Pyridoxamine 5'-phosphate oxidase from Asanoa asks a binder to cover a β-sheet face where exposed aromatic and small nonpolar side chains lie among charged ones. Covering the nonpolar patches also takes water away from the neighbouring carboxylates, which then need polar partners. All structures and binding effects described here are computed, and none is measured.

Target sequence: MAQSTVLVALVRTLASGHLPGMVQVARRATARGGPGPFPVRHALDRAGSPLLLAAVGDPVDKALTSCDDYDVATVLSITAPDGGQLWISGWSTRLREPLLRGAVLDFAAHNPLPDLLDVGHGHTLHRMDVAEVRFEHPDGLMIEIDPDDYAAG

Starting binder, a 94-residue minibinder: ILRFLSWLSSLYKKFIKREKKRAKRRGGKIDRKTARSFVVNLFYYYFPDFRSNPALVSIFSSFASSDDDDDDDDDEDIDRFVSKVSNSLRSLSR

Computed backbone of the complex, before any changes:
Amino acid sequence: MAQSTVLVALVRTLASGHLPGMVQVARRATARGGPGPFPVRHALDRAGSPLLLAAVGDPVDKALTSCDDYDVATVLSITAPDGGQLWISGWSTRLREPLLRGAVLDFAAHNPLPDLLDVGHGHTLHRMDVAEVRFEHPDGLMIEIDPDDYAAG
Amino acid sequence: ILRFLSWLSSLYKKFIKREKKRAKRRGGKIDRKTARSFVVNLFYYYFPDFRSNPALVSIFSSFASSDDDDDDDDDEDIDRFVSKVSNSLRSLSR
Repeated sequence: MAQSTVLVALVRTLASGHLPGMVQVARRATARGGPGPFPVRHALDRAGSPLLLAAVGDPVDKALTSCDDYDVATVLSITAPDGGQLWISGWSTRLREPLLRGAVLDFAAHNPLPDLLDVGHGHTLHRMDVAEVRFEHPDGLMIEIDPDDYAAG
Repeated sequence: ILRFLSWLSSLYKKFIKREKKRAKRRGGKIDRKTARSFVVNLFYYYFPDFRSNPALVSIFSSFASSDDDDDDDDDEDIDRFVSKVSNSLRSLSR
């Protein structure tokens, strides 16, 4: 009840890019690369949607760009320092202009990586359209966070 | 494990719902095989030791390799899969 705002803030902090992220991707028959899991560098846009940074040619880039005409089903997982587990599921789309510049700035505000200067050339940036946010405490309690509450946080 | 299976069922249903919306707008077939493989791969990623459990491998392989199903059966297919996995896990001793 009163914990919803606090939990959303915790989850958005965990997903902000300072912890290692792992992704699995639904692989289409024509896709390059495997389904994962892959380590990925990540951050959030202003609505808390994960932004995924990939070097062109890396396995994660091949998996995420396998569906240029369509989004691709993606699960981002992050292990919290206490052993809790965050899962964000949704669909990833490669960002292109005009949306790309704003997303690069949002990424840099959370996780100012030098490779952001190379987005559009040697790196790609992807945004997850969030469908489900789940957090499992170390004691096994599973909490589903409403995507609308997550986005409003 | 059982809460994780509930999550996978929810995810599969959302994937299928989005695929149906895409097919309605653009034409084409619903990619149920990719959705099933995705669910199976997620399960094996989080519980890799079950790759050596013959009953679970059989259930997962059957689910992942199924031909295209009727639209009316999608929720029943994932629910049946979850039921089979749950039953197999109940017979597994620690």

The binder meets the site with two helices. Helix 1 lays W7 against target V75, W87 and R134, and sets K14, R18 and R22 opposite target E132, D129 and D71. Helix 2 places F38 among target Q24, V25, A26, A73 and T74, with N41, L42, Y45 and Y46 continuing along the surface. Each variant is made from the parent sequence, the best design up to that point, and is compared with it.

The R22Y variant is predicted to bind neither more strongly nor more weakly than the parent sequence. In helix 1, the arginine packs against target Y70 and forms a salt bridge with D71. Tyrosine keeps only a hydrogen bond to D71, and binder R18 loses its salt bridge to target D129. A neutral donor apparently serves here about as well as a charge. The parent stays unchanged.

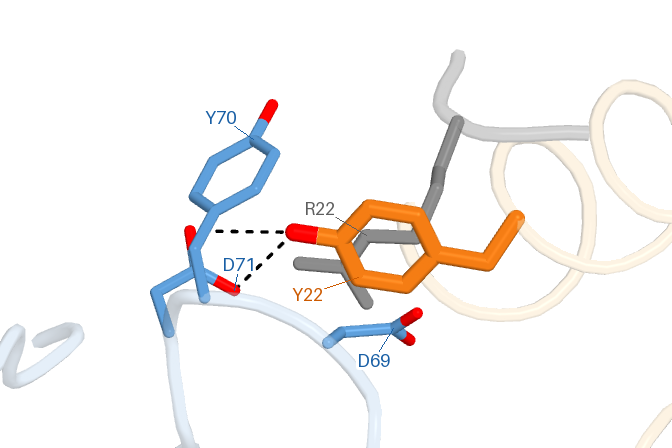
R22Y beside target D69, Y70 and D71, with the old side chain in gray, the new one in orange and target residues in blue. Only one of the repeated predictions is pictured each time, with dashes for its possible hydrogen bonds; only those that persist from model to model count as bonds in the text.

Predicted binding after F4Y is far better than that of the parent. Near the start of helix 1, phenylalanine only grazes target W87. Tyrosine packs against W87, E136 and M142 and hydrogen-bonds to E136, while binder K14 gains a salt bridge to target E144. The hydroxyl probably gives the carboxylate a partner and holds the ring against the nonpolar surface beside it. F4Y is carried forward.

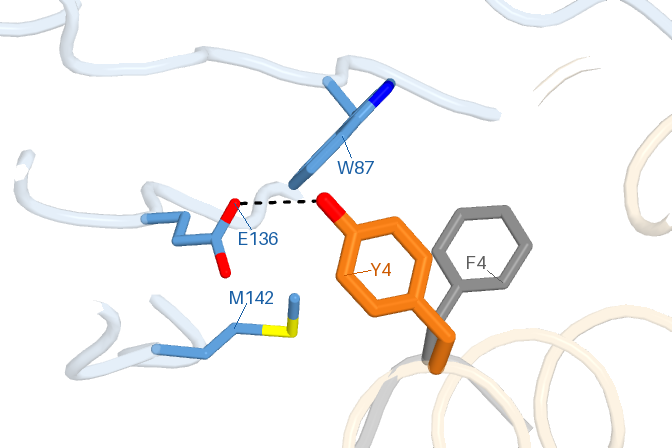
F4Y with target W87, E136 and M142.

For F15L/R18Q/R26Y, the binding outlook is strongly negative. No reliable bound arrangement emerges, so only the parent's contacts can be read. All three positions lie on helix 1: F15 rests on target A73 and W91, R18 bridges D71 and D129 while lying against W91, and R26 leans on Y70. Shrinking the ring and removing the charge between two aspartates could both be costly, but their effects cannot be separated.

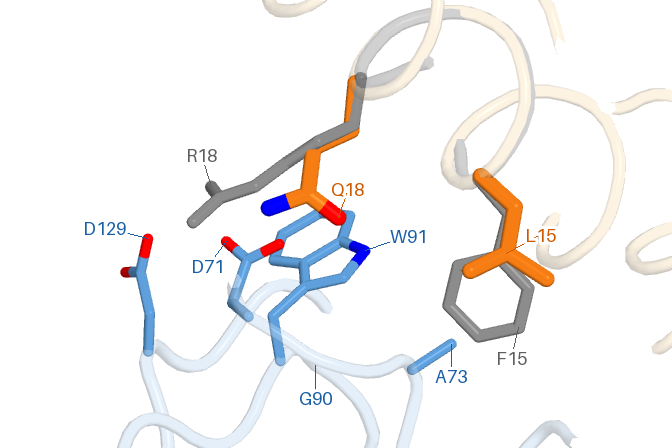
R18Q and F15L, laid onto the earlier design's pose, with target D71, A73, W91 and D129.

Set against the parent, R22K/F38L/N41L is computed to be far worse. The model finds no dependable placement on the target. In the parent, R22 engages both the backbone and carboxylate of target D71, F38 covers Q24, V25, A26, A73 and V75, and N41 touches P35. Lysine keeps the charge with fewer hydrogen-bond donors, and leucine lacks phenylalanine's broad face and asparagine's polarity. Any of these differences may contribute.

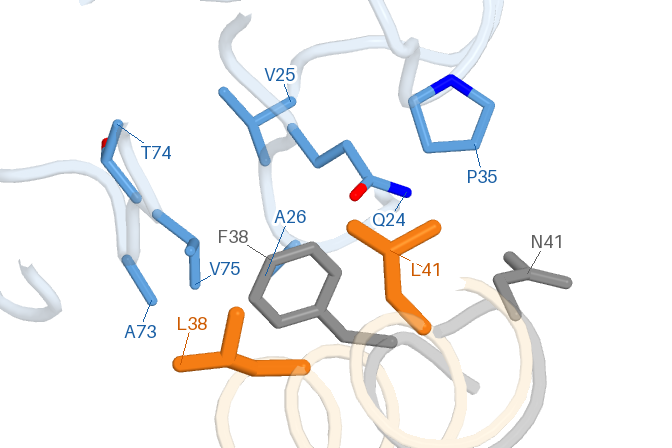
F38L and N41L with target Q24, V25, A26, P35, A73 and V75.

The N41R variant is predicted to be a weaker binder than the parent. Both side chains pack from helix 2 against target P35, so the extra length and charge bring no new partner. On helix 1, contacts shift and K14 loses its salt bridge to target E144. The longer residue may disturb how the binder sits, though the local contact does not explain the loss.

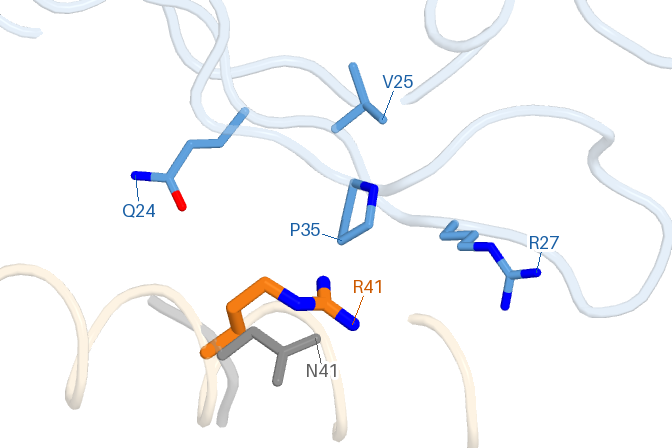
N41R with target Q24, V25, R27 and P35.

Modelled binding after Y45V is worse than the parent's. The helix 2 tyrosine spans target Q24 and P37, whereas valine reaches only Q24. Aromatic rings pack well against proline, and a short branched side chain probably leaves that surface uncovered. A new salt bridge between binder E19 and target R28 does not make up the difference.

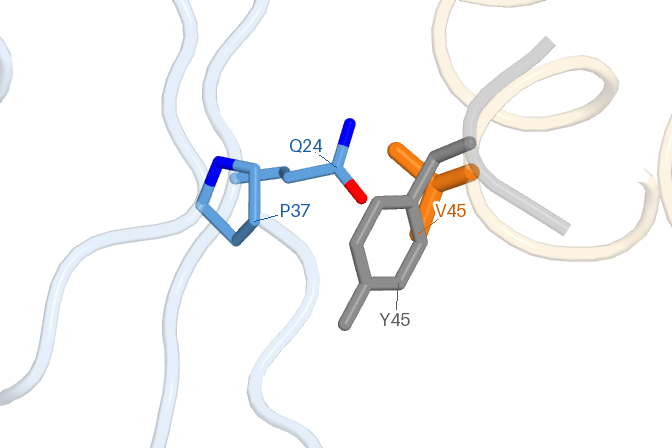
Y45V with target Q24 and P37.

With L11A/K14R/F38H, the outlook for binding is sharply negative. The complex cannot be modelled with confidence. In the parent, L11 packs against target E132, and K14 pairs with E132 and E144 and hydrogen-bonds to the A131 backbone. The substitutions trim the first contact, reshape the charged group in the second, and put a polar ring into the largely nonpolar seat of F38. That last change is a plausible liability, but it is not tested alone.

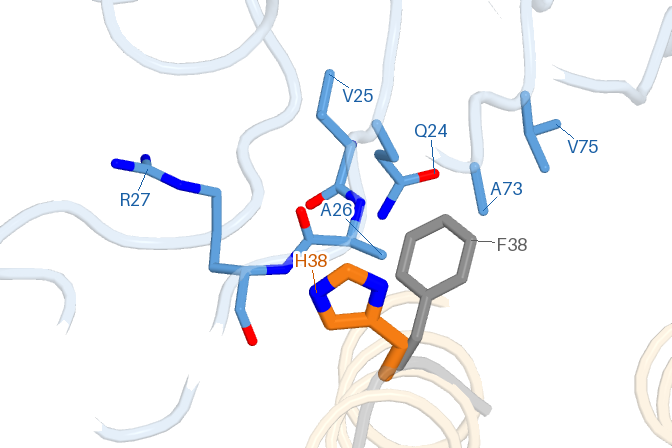
F38H, laid onto the earlier design's pose, with target Q24, V25, A26, A73 and V75.

R3D comes out roughly equivalent to the parent in predicted binding. At the start of helix 1, arginine hydrogen-bonds to the target G140 backbone and packs against G140 and M142. Aspartate retains only the M142 contact. Tolerance of a charge reversal suggests that this edge position contributes little. The parent keeps R3.

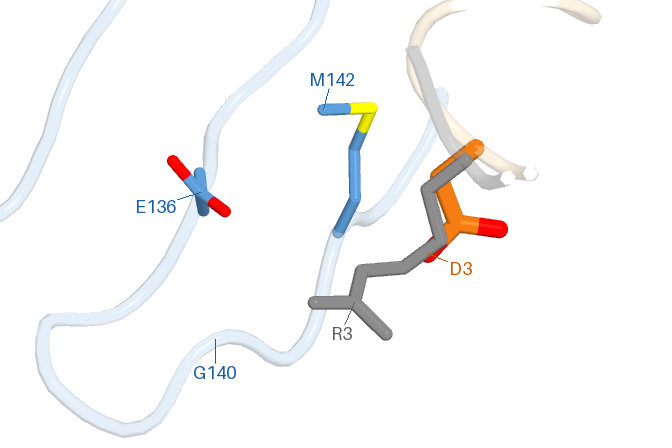
R3D with target E136, G140 and M142.

The Y46Q variant is expected to bind more weakly than the parent. The helix 2 tyrosine both packs against target W87 and hydrogen-bonds to it, and glutamine keeps only the packing. Binder Y4, which shares W87, also loses its contacts with target E136. The rigid ring may therefore support an arrangement of both helices around this tryptophan.

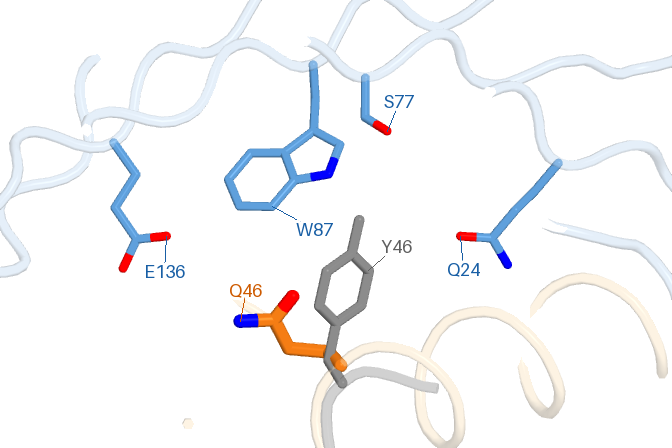
Y46Q with target Q24, S77, W87 and E136.

Computed binding after V39I is better than that of the parent. Neither residue makes steady contact with the target, so the interface contacts do not explain the gain. The added carbon might improve packing within the binder, next to F38 on helix 2. V39I joins F4Y in the parent sequence.

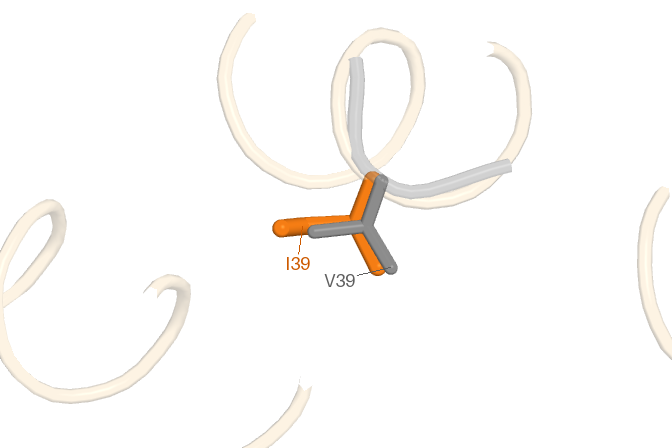
V39I, with no target residue close enough to be drawn.

The binding outlook for R22E/D31A/Y45R is strongly negative. No trustworthy pose is obtained. Glutamate replaces the arginine paired with target D71, alanine removes a loop aspartate that only brushes target R28, and arginine replaces the ring over target Q24 and P37. Charge repulsion at D71 and lost aromatic packing are both reasonable suspects, although this variant isolates neither.

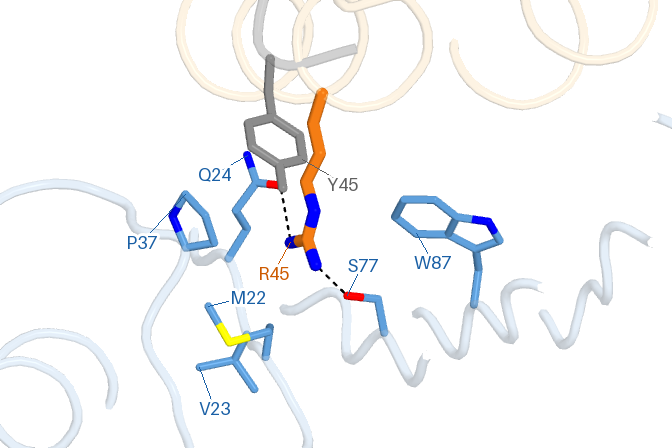
Y45R with target Q24, P37 and neighbouring residues.

Compared with the parent, K33E is predicted to bind about equally well. The helix 2 lysine has no lasting target contact, and glutamate just skims target A29. A position this peripheral seems to accept either charge. The substitution is not retained from this variant.

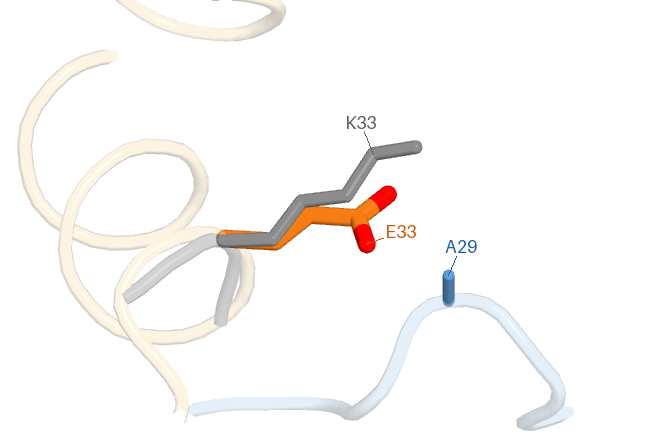
K33E near target A29.

The N41R variant, now built on the parent containing V39I, is predicted to be by far the weaker binder. Arginine exchanges the packing against target P35 for a hydrogen bond to the V25 backbone. It fares poorly whether or not it keeps the proline contact, which suggests that the side chain itself fits badly here.

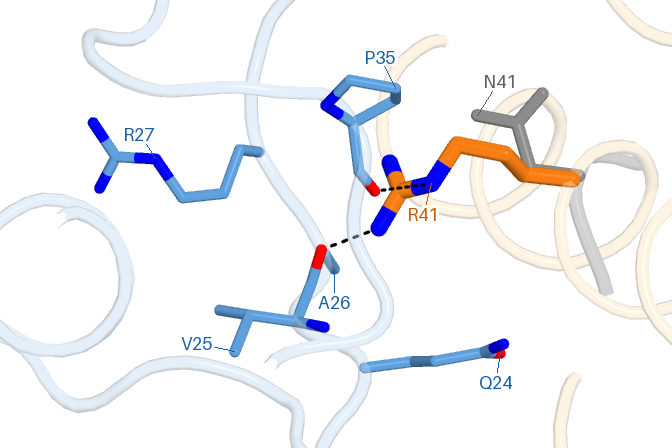
N41R with target Q24, V25, A26, R27 and P35.

Predicted binding after N41M is worse than the parent's. Methionine packs against target Q24 instead of P35. Elsewhere, target R28 gains a salt bridge with binder D31 but also sits near the like charge of binder R22. Since methionine is neutral, charge alone cannot account for the losses at position 41. A preference for a compact polar residue would fit all the replacements tried.

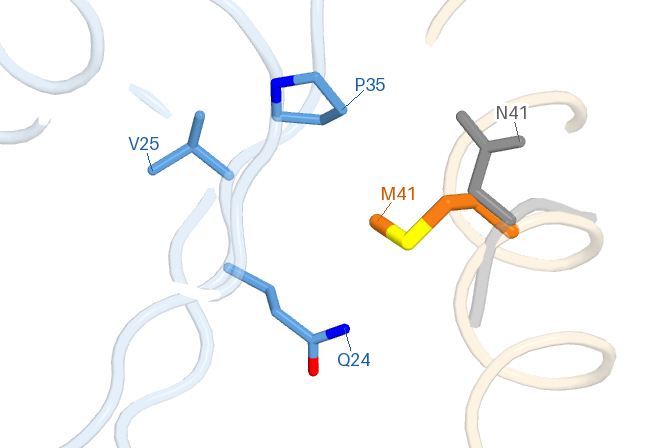
N41M with target Q24, V25 and P35.

For I1V/L5I/K33E, the binding outlook is positive. Position 1, in the terminal loop, and position 5, in helix 1, have no steady target contact before or after, and E33 again only skims target A29. K33E alone makes little difference on this same parent, so the gain may involve the other two substitutions or the combination. The contacts offer no explanation. All three are carried forward.

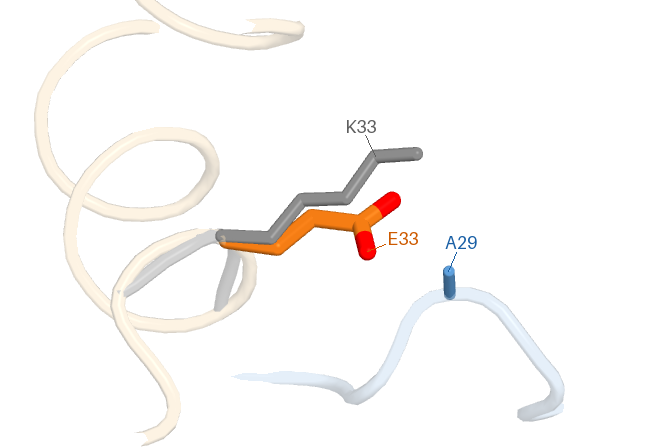
K33E near target A29.

Against the parent, W7F is computed to be far worse. The helix 1 tryptophan packs against target W87 and R134 and hydrogen-bonds to E132. Phenylalanine keeps R134 and touches S89 and E132, but loses both the W87 contact and the hydrogen bond. Binder K14 also loses its salt bridge to target E144. The indole probably suits this spot because it combines a wide aromatic face with an NH donor.

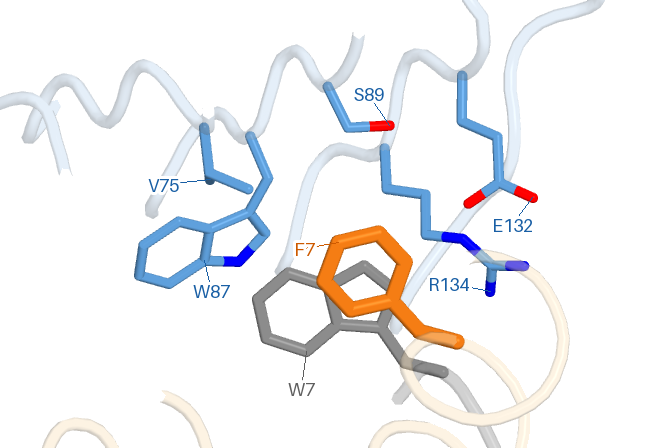
W7F with target V75, W87, S89, E132 and R134.

The best design overall carries I1V/F4Y/L5I/K33E/V39I. It is predicted to bind far better than the starting binder, with a confidently modelled interface.

Final binder: VLRYISWLSSLYKKFIKREKKRAKRRGGKIDRETARSFIVNLFYYYFPDFRSNPALVSIFSSFASSDDDDDDDDDEDIDRFVSKVSNSLRSLSR

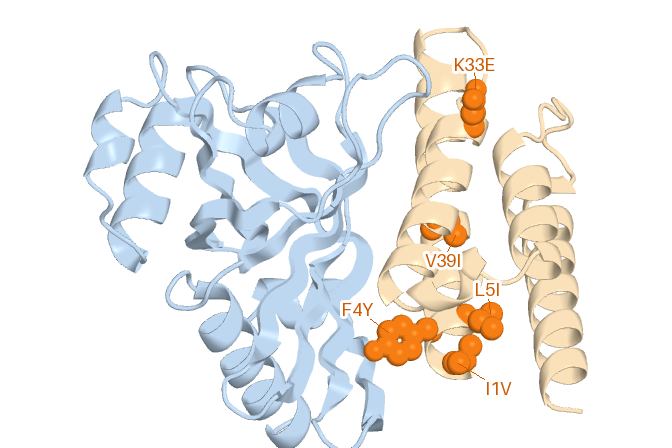
The whole final complex, with the target in pale blue, the binder in pale orange and side chains that differ from the start as orange spheres.

The predictions favor aromatic side chains that can also hydrogen-bond, gathered around target W87: binder Y4 reaching target E136, W7 reaching E132, and Y46 bonding to W87 itself. They also favor a ring at binder position 45 over target P37, and the compact N41 against target P35.

The modelled interface further rests on binder F38 in the patch around target A26, A73 and V75, F15 against target W91, and the positive K14 and R18 facing the target's carboxylates. These are worth keeping, although they are altered only in combinations. Binder positions 3 and 33 tolerate charge reversal, position 22 accepts tyrosine, and conservative changes away from the interface, such as V39I, can improve predicted binding. The predictions argue against smaller side chains at positions 7, 45 and 46, aromatics without a donor at 4 and 7, and long side chains at 41.